# Fitting a nanobody to a mixed polar and nonpolar surface

A protein surface that interleaves charged and nonpolar groups poses an awkward chemical problem. Covering the nonpolar groups releases water and favors association, but covering their charged neighbors is costly unless new partners replace the water they lose. The target here, a DUF3052 domain-containing protein from Methanomassiliicoccales, presents such a surface, assembled from helices, strands and a loop.

Target sequence: MARIGSKKSLVAKLGIKEGQRIRIINAPSKYDMALGRLPKNVVEAGNGDSELDFIQLFTSSEDELRKEFPKLMRTLKKDGIIWISYPRTSSKIDSDLTGVMVREVGTGHGMAEVKISSLDEDWAGIKFVNKKKELD

The binder is a nanobody, a single antibody domain with the recognition loops CDR1, CDR2 and CDR3.

Starting nanobody: EVQLVESGGGLVQAGGSLRLFCAASGFTVSSYAMAWLRQAPGKRREWVALILVRGITKYADSVKDRFTISRDNAKNTVSLQMNSLKPEDTAIYFCAREKLGYFDLWGQGTQVTVSS

Every structure and outcome below is a computed prediction, and none rests on a binding measurement. Residues are numbered sequentially along each chain, without an antibody numbering scheme.

In the starting model, the nanobody's CDR2 lies along the target's loop from T89 to T98 and reaches the target's E62 and M101. CDR3 meets the target's helical G99, V100 and R103, along with the strand residues E113 and I116. Each mutant carries one or more swaps in the nanobody and is compared with the current lead, the best design up to that point.

## 1. R54S

The CDR2 swap R54S is predicted to be harmless, with no gain to justify replacing the starting design. The nanobody's R54 donates a hydrogen bond to the backbone of the target's S91 and rests against K92. The much shorter serine keeps no steady contact with the target.

Losing these interactions without penalty suggests that they contribute little. At an exposed loop, a hydrogen bond to protein may be worth hardly more than the one to water that it replaces.

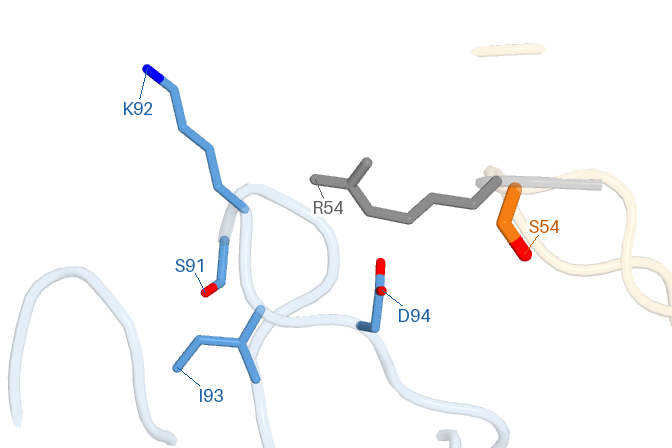
R54S beside the target's S91, K92, I93 and D94, with the old side chain in gray, the new one in orange and the target's residues in blue. Only one of the repeated predictions is pictured each time, with dashes for its possible hydrogen bonds; the text follows the consensus of the predictions, so the two can differ.

## 2. G101I

Placing isoleucine in CDR3 with G101I is predicted to be tolerated, and the current lead stays the same. The nanobody's G101 makes a backbone hydrogen bond to the target's R103. Isoleucine keeps that bond and adds contacts with G99, R103, E113, I116 and I126. Nearby, the nanobody's E98 gains a hydrogen bond to the target's T98, while its Y102 loses touch with I116.

There appears to be room for a side chain here, but the added contacts bring no net benefit. They may be offset by covering charged groups with hydrocarbon.

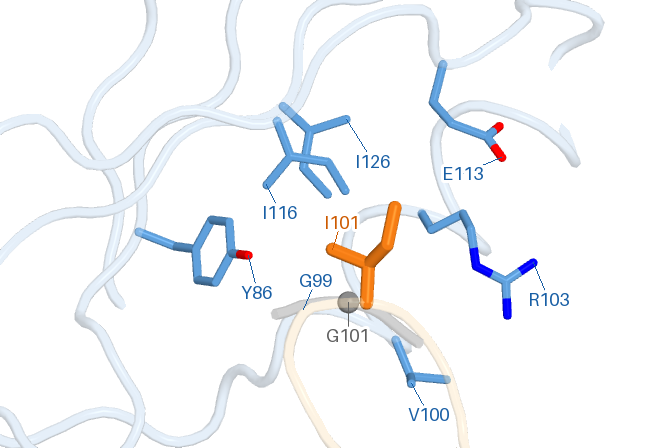
G101I among target residues including G99, R103, E113, I116 and I126.

## 3. L50Y and G101D

The mutant combining L50Y in CDR2 with G101D in CDR3 ranks far lower and is discarded. In the current lead, the nanobody's L50 lies against the target's M101 and its G101 bonds to R103 through the backbone. The mutant cannot be placed on the target with confidence, so its contacts offer no explanation.

Tyrosine brings bulk and a hydroxyl to a nonpolar contact, and aspartate brings a charge where there was no side chain. This mutant cannot tell us whether one swap or the combination is responsible.

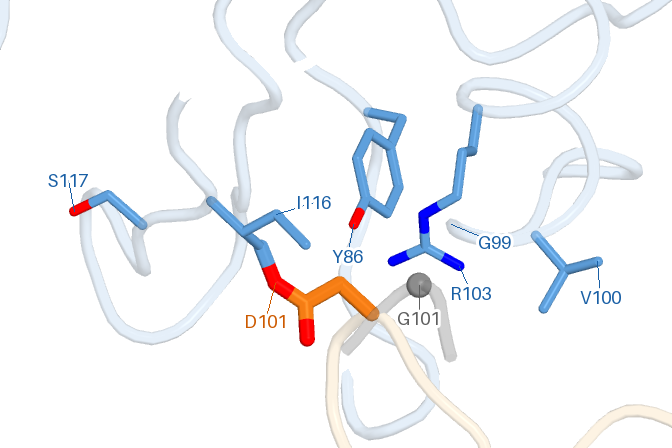
G101D, one swap of the pair, near target residues including G99, V100, R103 and I116.

## 4. K58R

Although it preserves the positive charge, K58R in CDR2 is predicted to be severely damaging and is not kept. The nanobody's K58 forms salt bridges with the target's E62 and D96 and lies against D96 and M101. With arginine, no reliable bound arrangement emerges.

Lysine ends in a compact ammonium group, whereas arginine is longer and ends in a broad, flat guanidinium group. A reasonable inference is that bridging these acids requires a particular shape as well as the charge.

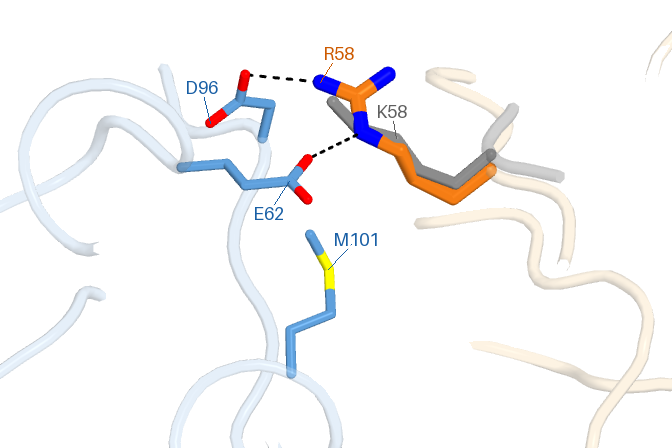
K58R with the target's E62, D96 and M101.

## 5. I56V and F103W

With I56V in CDR2 and F103W in CDR3, the nanobody is expected to be a weaker binder, and both swaps are dropped. Before the change, its I56 touches the target's D96 and its F103 covers V100. Afterward, the pose is too uncertain for contacts to be assigned.

Valine trims a carbon from one contact, while tryptophan enlarges the ring at the other. Crowding near V100 is conceivable, but the effects cannot be separated.

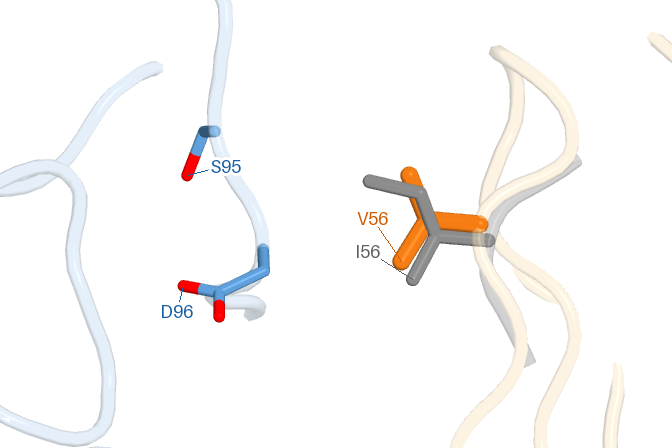
I56V, one swap of the pair, beside the target's S95 and D96.

## 6. L50F

The CDR2 swap L50F is predicted to be helpful, and this mutant becomes the current lead. Where leucine reaches only the target's M101, phenylalanine spreads across T98, V100 and M101.

The threonine methyl group, the valine and the methionine together offer a largely nonpolar patch at the start of a helix. A flat ring probably covers it more completely than leucine can, without burying a polar group. Tyrosine differs only by a hydroxyl, which might be unwelcome here, although the second swap in mutant 3 prevents a clean comparison.

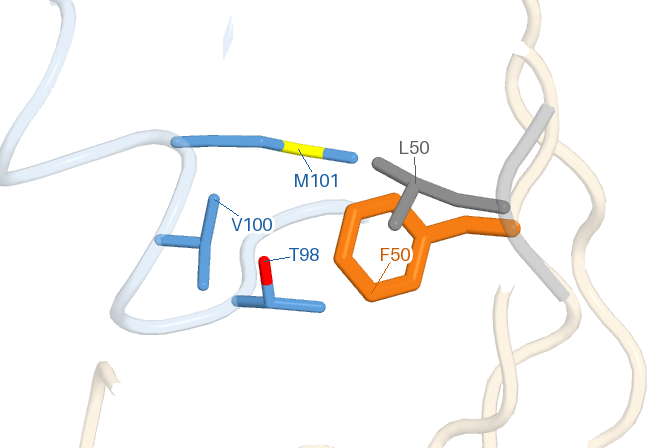
L50F with the target's T98, V100 and M101.

## 7. V53I and Y102W

Combining V53I in CDR2 with Y102W in CDR3 is predicted to be harmful, so neither is carried forward. At position 53, isoleucine touches the target's T89 just as valine does. At position 102, tryptophan preserves tyrosine's contacts with the target's R103 and I116 but loses its hydrogen bond to E113.

That missing bond is a plausible cause, since the indole nitrogen sits in a different place from the tyrosine hydroxyl. A cost from the larger residue at position 53 remains possible.

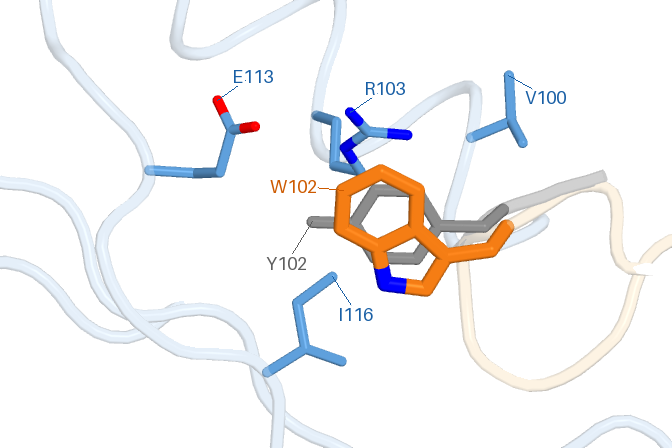
Y102W, one swap of the pair, with the target's V100, R103, E113 and I116.

## 8. R54K

The R54K mutant ranks about level with the current lead and does not replace it. In the model of the current lead, the nanobody's R54 forms a salt bridge with the target's D94. Lysine retains the bridge and adds hydrogen bonds to the backbone of S91, K92 and I93.

An ammonium group is well suited to a cluster of backbone carbonyls, yet the predicted benefit is negligible. As with serine, exposure to water may explain why the outcome is so insensitive to this side chain.

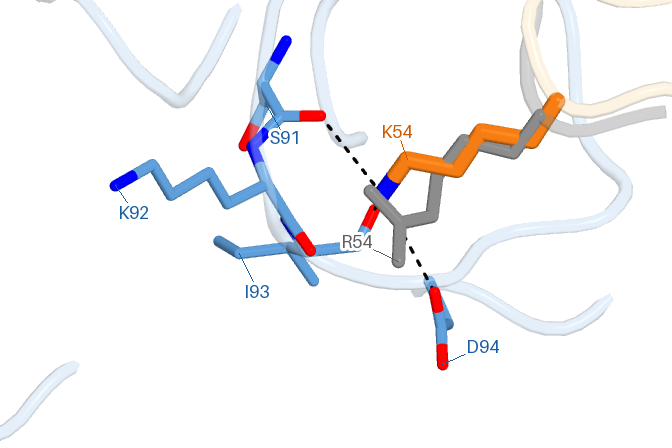
R54K beside the target's S91, K92, I93 and D94.

## 9. S31R

In CDR1, S31R is predicted to be harmless but brings no advantage, and serine stays. The nanobody's S31 has no lasting contact with the target, and even the long arginine only grazes T89. A side chain that remains mostly in water presumably has little opportunity to help or hinder.

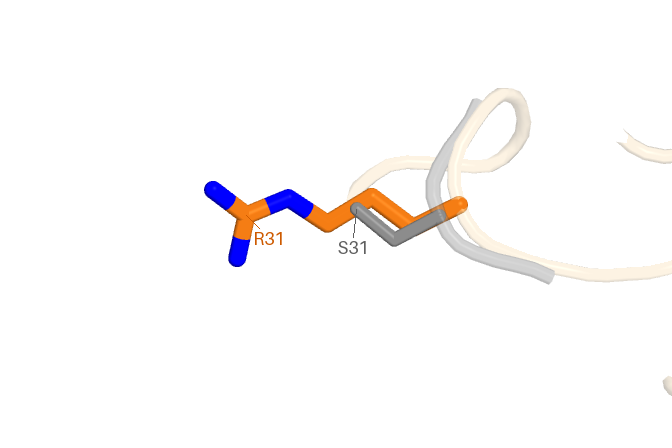
S31R, with no target residue close enough to be drawn.

## 10. Y102I

The single CDR3 swap Y102I ranks lower and is set aside. The nanobody's tyrosine lies against the target's R103 and I116 and hydrogen-bonds to E113. Isoleucine keeps only the contact with R103.

Here the cost can be assigned to position 102. Both replacements tried lose the bond to E113, which suggests that tyrosine is useful in this lead because its ring covers the surface while holding a hydroxyl within reach of the acid.

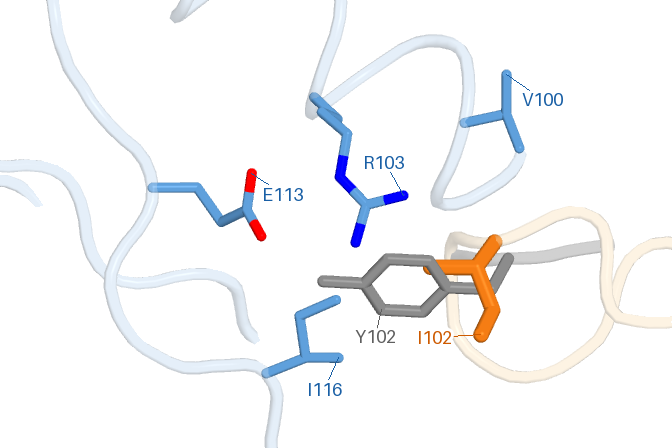
Y102I with the target's V100, R103, E113 and I116.

## 11. I56T

Threonine is predicted to be tolerated in the CDR2 swap I56T, which leaves the current lead in place. Both the old and new side chains touch the target's D96, so this contact seems not to require a large hydrophobic residue.

Threonine is close to valine in size. Its acceptance hints that F103W was the more troublesome swap in mutant 5, though the chemistry and the lead both differ.

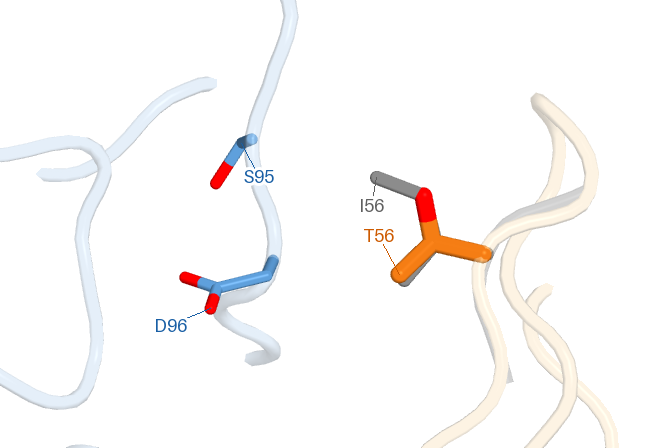
I56T beside the target's S95 and D96.

## 12. Y32F

Removing a CDR1 hydroxyl with Y32F leaves the ranking essentially unchanged, and the swap is not adopted. Neither ring makes a persistent contact with the target. Unlike the nanobody's Y102, this tyrosine has no partner across the interface to lose.

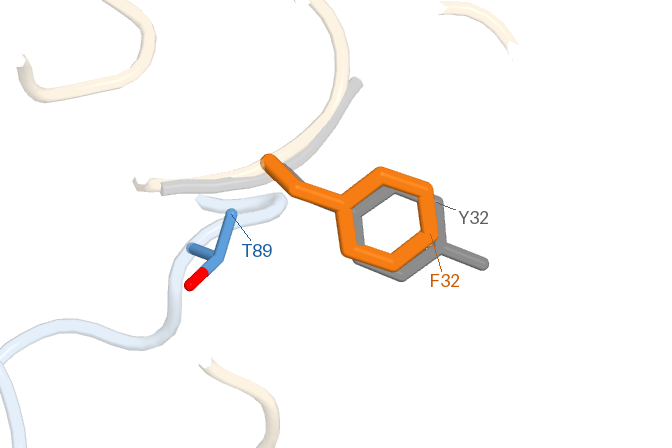
Y32F near the target's T89.

## 13. A33Q and R54K

Together, A33Q in CDR1 and R54K in CDR2 are predicted to be advantageous, and both enter the current lead. The nanobody's A33 only brushes the target's T98, whereas glutamine extends to lie against both T89 and T98. K54 again preserves the salt bridge to the target's D94 and bonds to the backbone of S91, K92 and I93. The framework residue W47 loses a contact with the target's E104.

Because R54K alone made no appreciable difference to the same lead, the gain probably comes from A33Q, either by itself or in cooperation with lysine. Glutamine may fill space beside the threonines while remaining compatible with their hydroxyls.

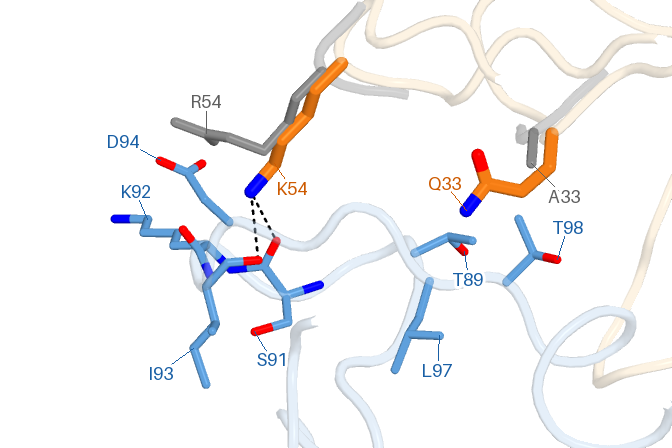
A33Q and R54K with target residues including T89, S91, K92, I93, D94 and T98.

## 14. K58H

The K58H mutant is expected to be a weaker binder, so lysine is retained. Histidine still touches the target's D96 and M101 and makes a hydrogen bond to the D96 backbone, but the salt bridges to E62 and D96 disappear. The nanobody's W47 and F50 also lose contact with M101.

Shorter than lysine and mostly uncharged at neutral pH, histidine seems unable to satisfy the acids. The change may also disturb the neighboring nonpolar contacts.

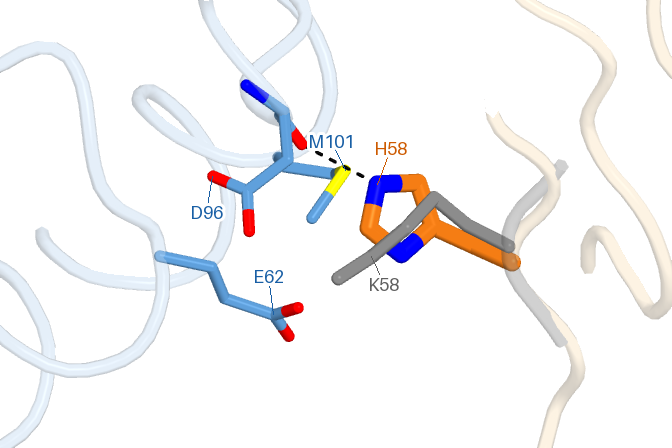
K58H with the target's E62, D96 and M101.

## 15. G101D

Introduced alone into CDR3, G101D is predicted to be helpful and gives a new current lead. Aspartate nestles against the target's G99, R103, I116 and I126, although glycine's backbone hydrogen bond to R103 is lost and the new charge lies close to the like-charged E113. The nanobody's E98 trades a bond to the backbone of the target's G99 for one to T98. The nanobody's Y102 loses its contact with R103 and its bond to E113.

These contacts do not readily explain the gain. The positive R103 may make aspartate more suitable than isoleucine, which filled similar space without benefit, but no salt bridge is seen. The result also shifts suspicion in mutant 3 toward L50Y, with the caution that the lead has changed since then.

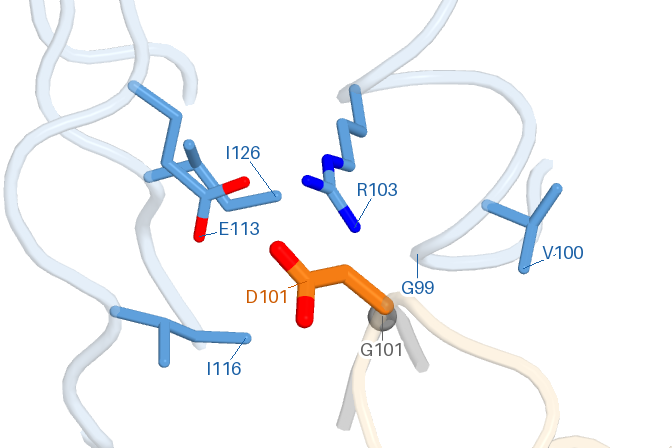
G101D among the target's G99, V100, R103, E113, I116 and I126.

## 16. K58R

Applied to the current lead, K58R is again predicted to be severely damaging and is rejected. The nanobody's K58 lies against the target's E62, D96 and M101 and forms salt bridges with both acids. With arginine, no trustworthy model of the complex is obtained.

The same result in different leads strengthens the inference that this site needs lysine's geometry along with its charge.

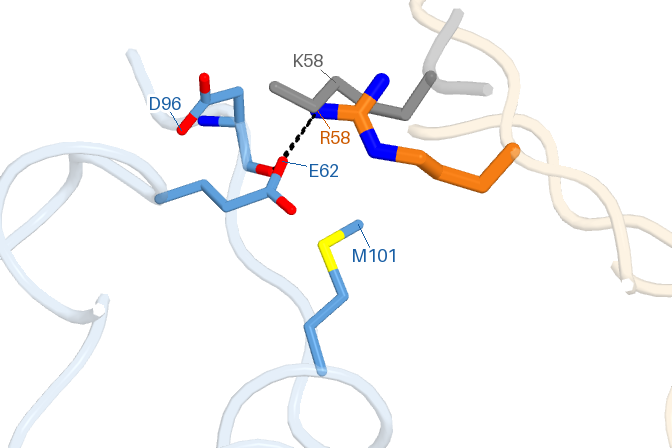
K58R beside the target's E62, D96 and M101.

## The resulting design

The best design overall is mutant 15, which carries A33Q, L50F, R54K and G101D. It ranks far higher than the starting nanobody, and its interface is predicted with confidence.

Final nanobody: EVQLVESGGGLVQAGGSLRLFCAASGFTVSSYQMAWLRQAPGKRREWVAFILVKGITKYADSVKDRFTISRDNAKNTVSLQMNSLKPEDTAIYFCAREKLDYFDLWGQGTQVTVSS

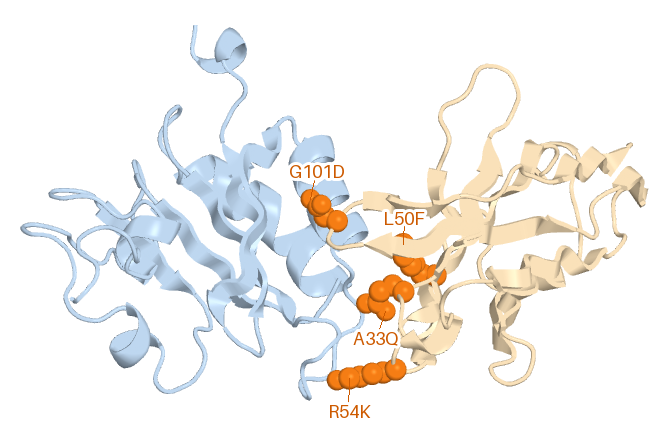
The whole final complex, with the target in pale blue, the nanobody in pale orange and the side chains that differ from the start as orange spheres.

## What this target wants from a binder

The predictions favor a nonpolar center with carefully placed polar groups around it. Phenylalanine at binder position 50 covers the target's T98, V100 and M101, accompanied by the binder's W47, L52 and F103. Beside this patch, lysine at position 58 pairs with the target's E62 and D96. Arginine and histidine are both disfavored there, arginine strongly so.

Glutamine appears to suit binder position 33, next to the target's T98. Aspartate is favored at position 101, near the target's R103, I116 and I126, where hydrophobic bulk alone brought no gain. At position 102, tyrosine is preferred to isoleucine, although its bond to the target's E113 is absent once D101 is present and so cannot be considered essential.

Binder positions 31, 32, 54 and 56 accept the swaps tested singly and show little promise of gain. L50Y, F103W and Y102W deserve caution, since each appears only in a lower-ranking double mutant. Throughout, the predictions favor side chains whose shape and chemistry match their surroundings, and extra contacts alone do not ensure a better design.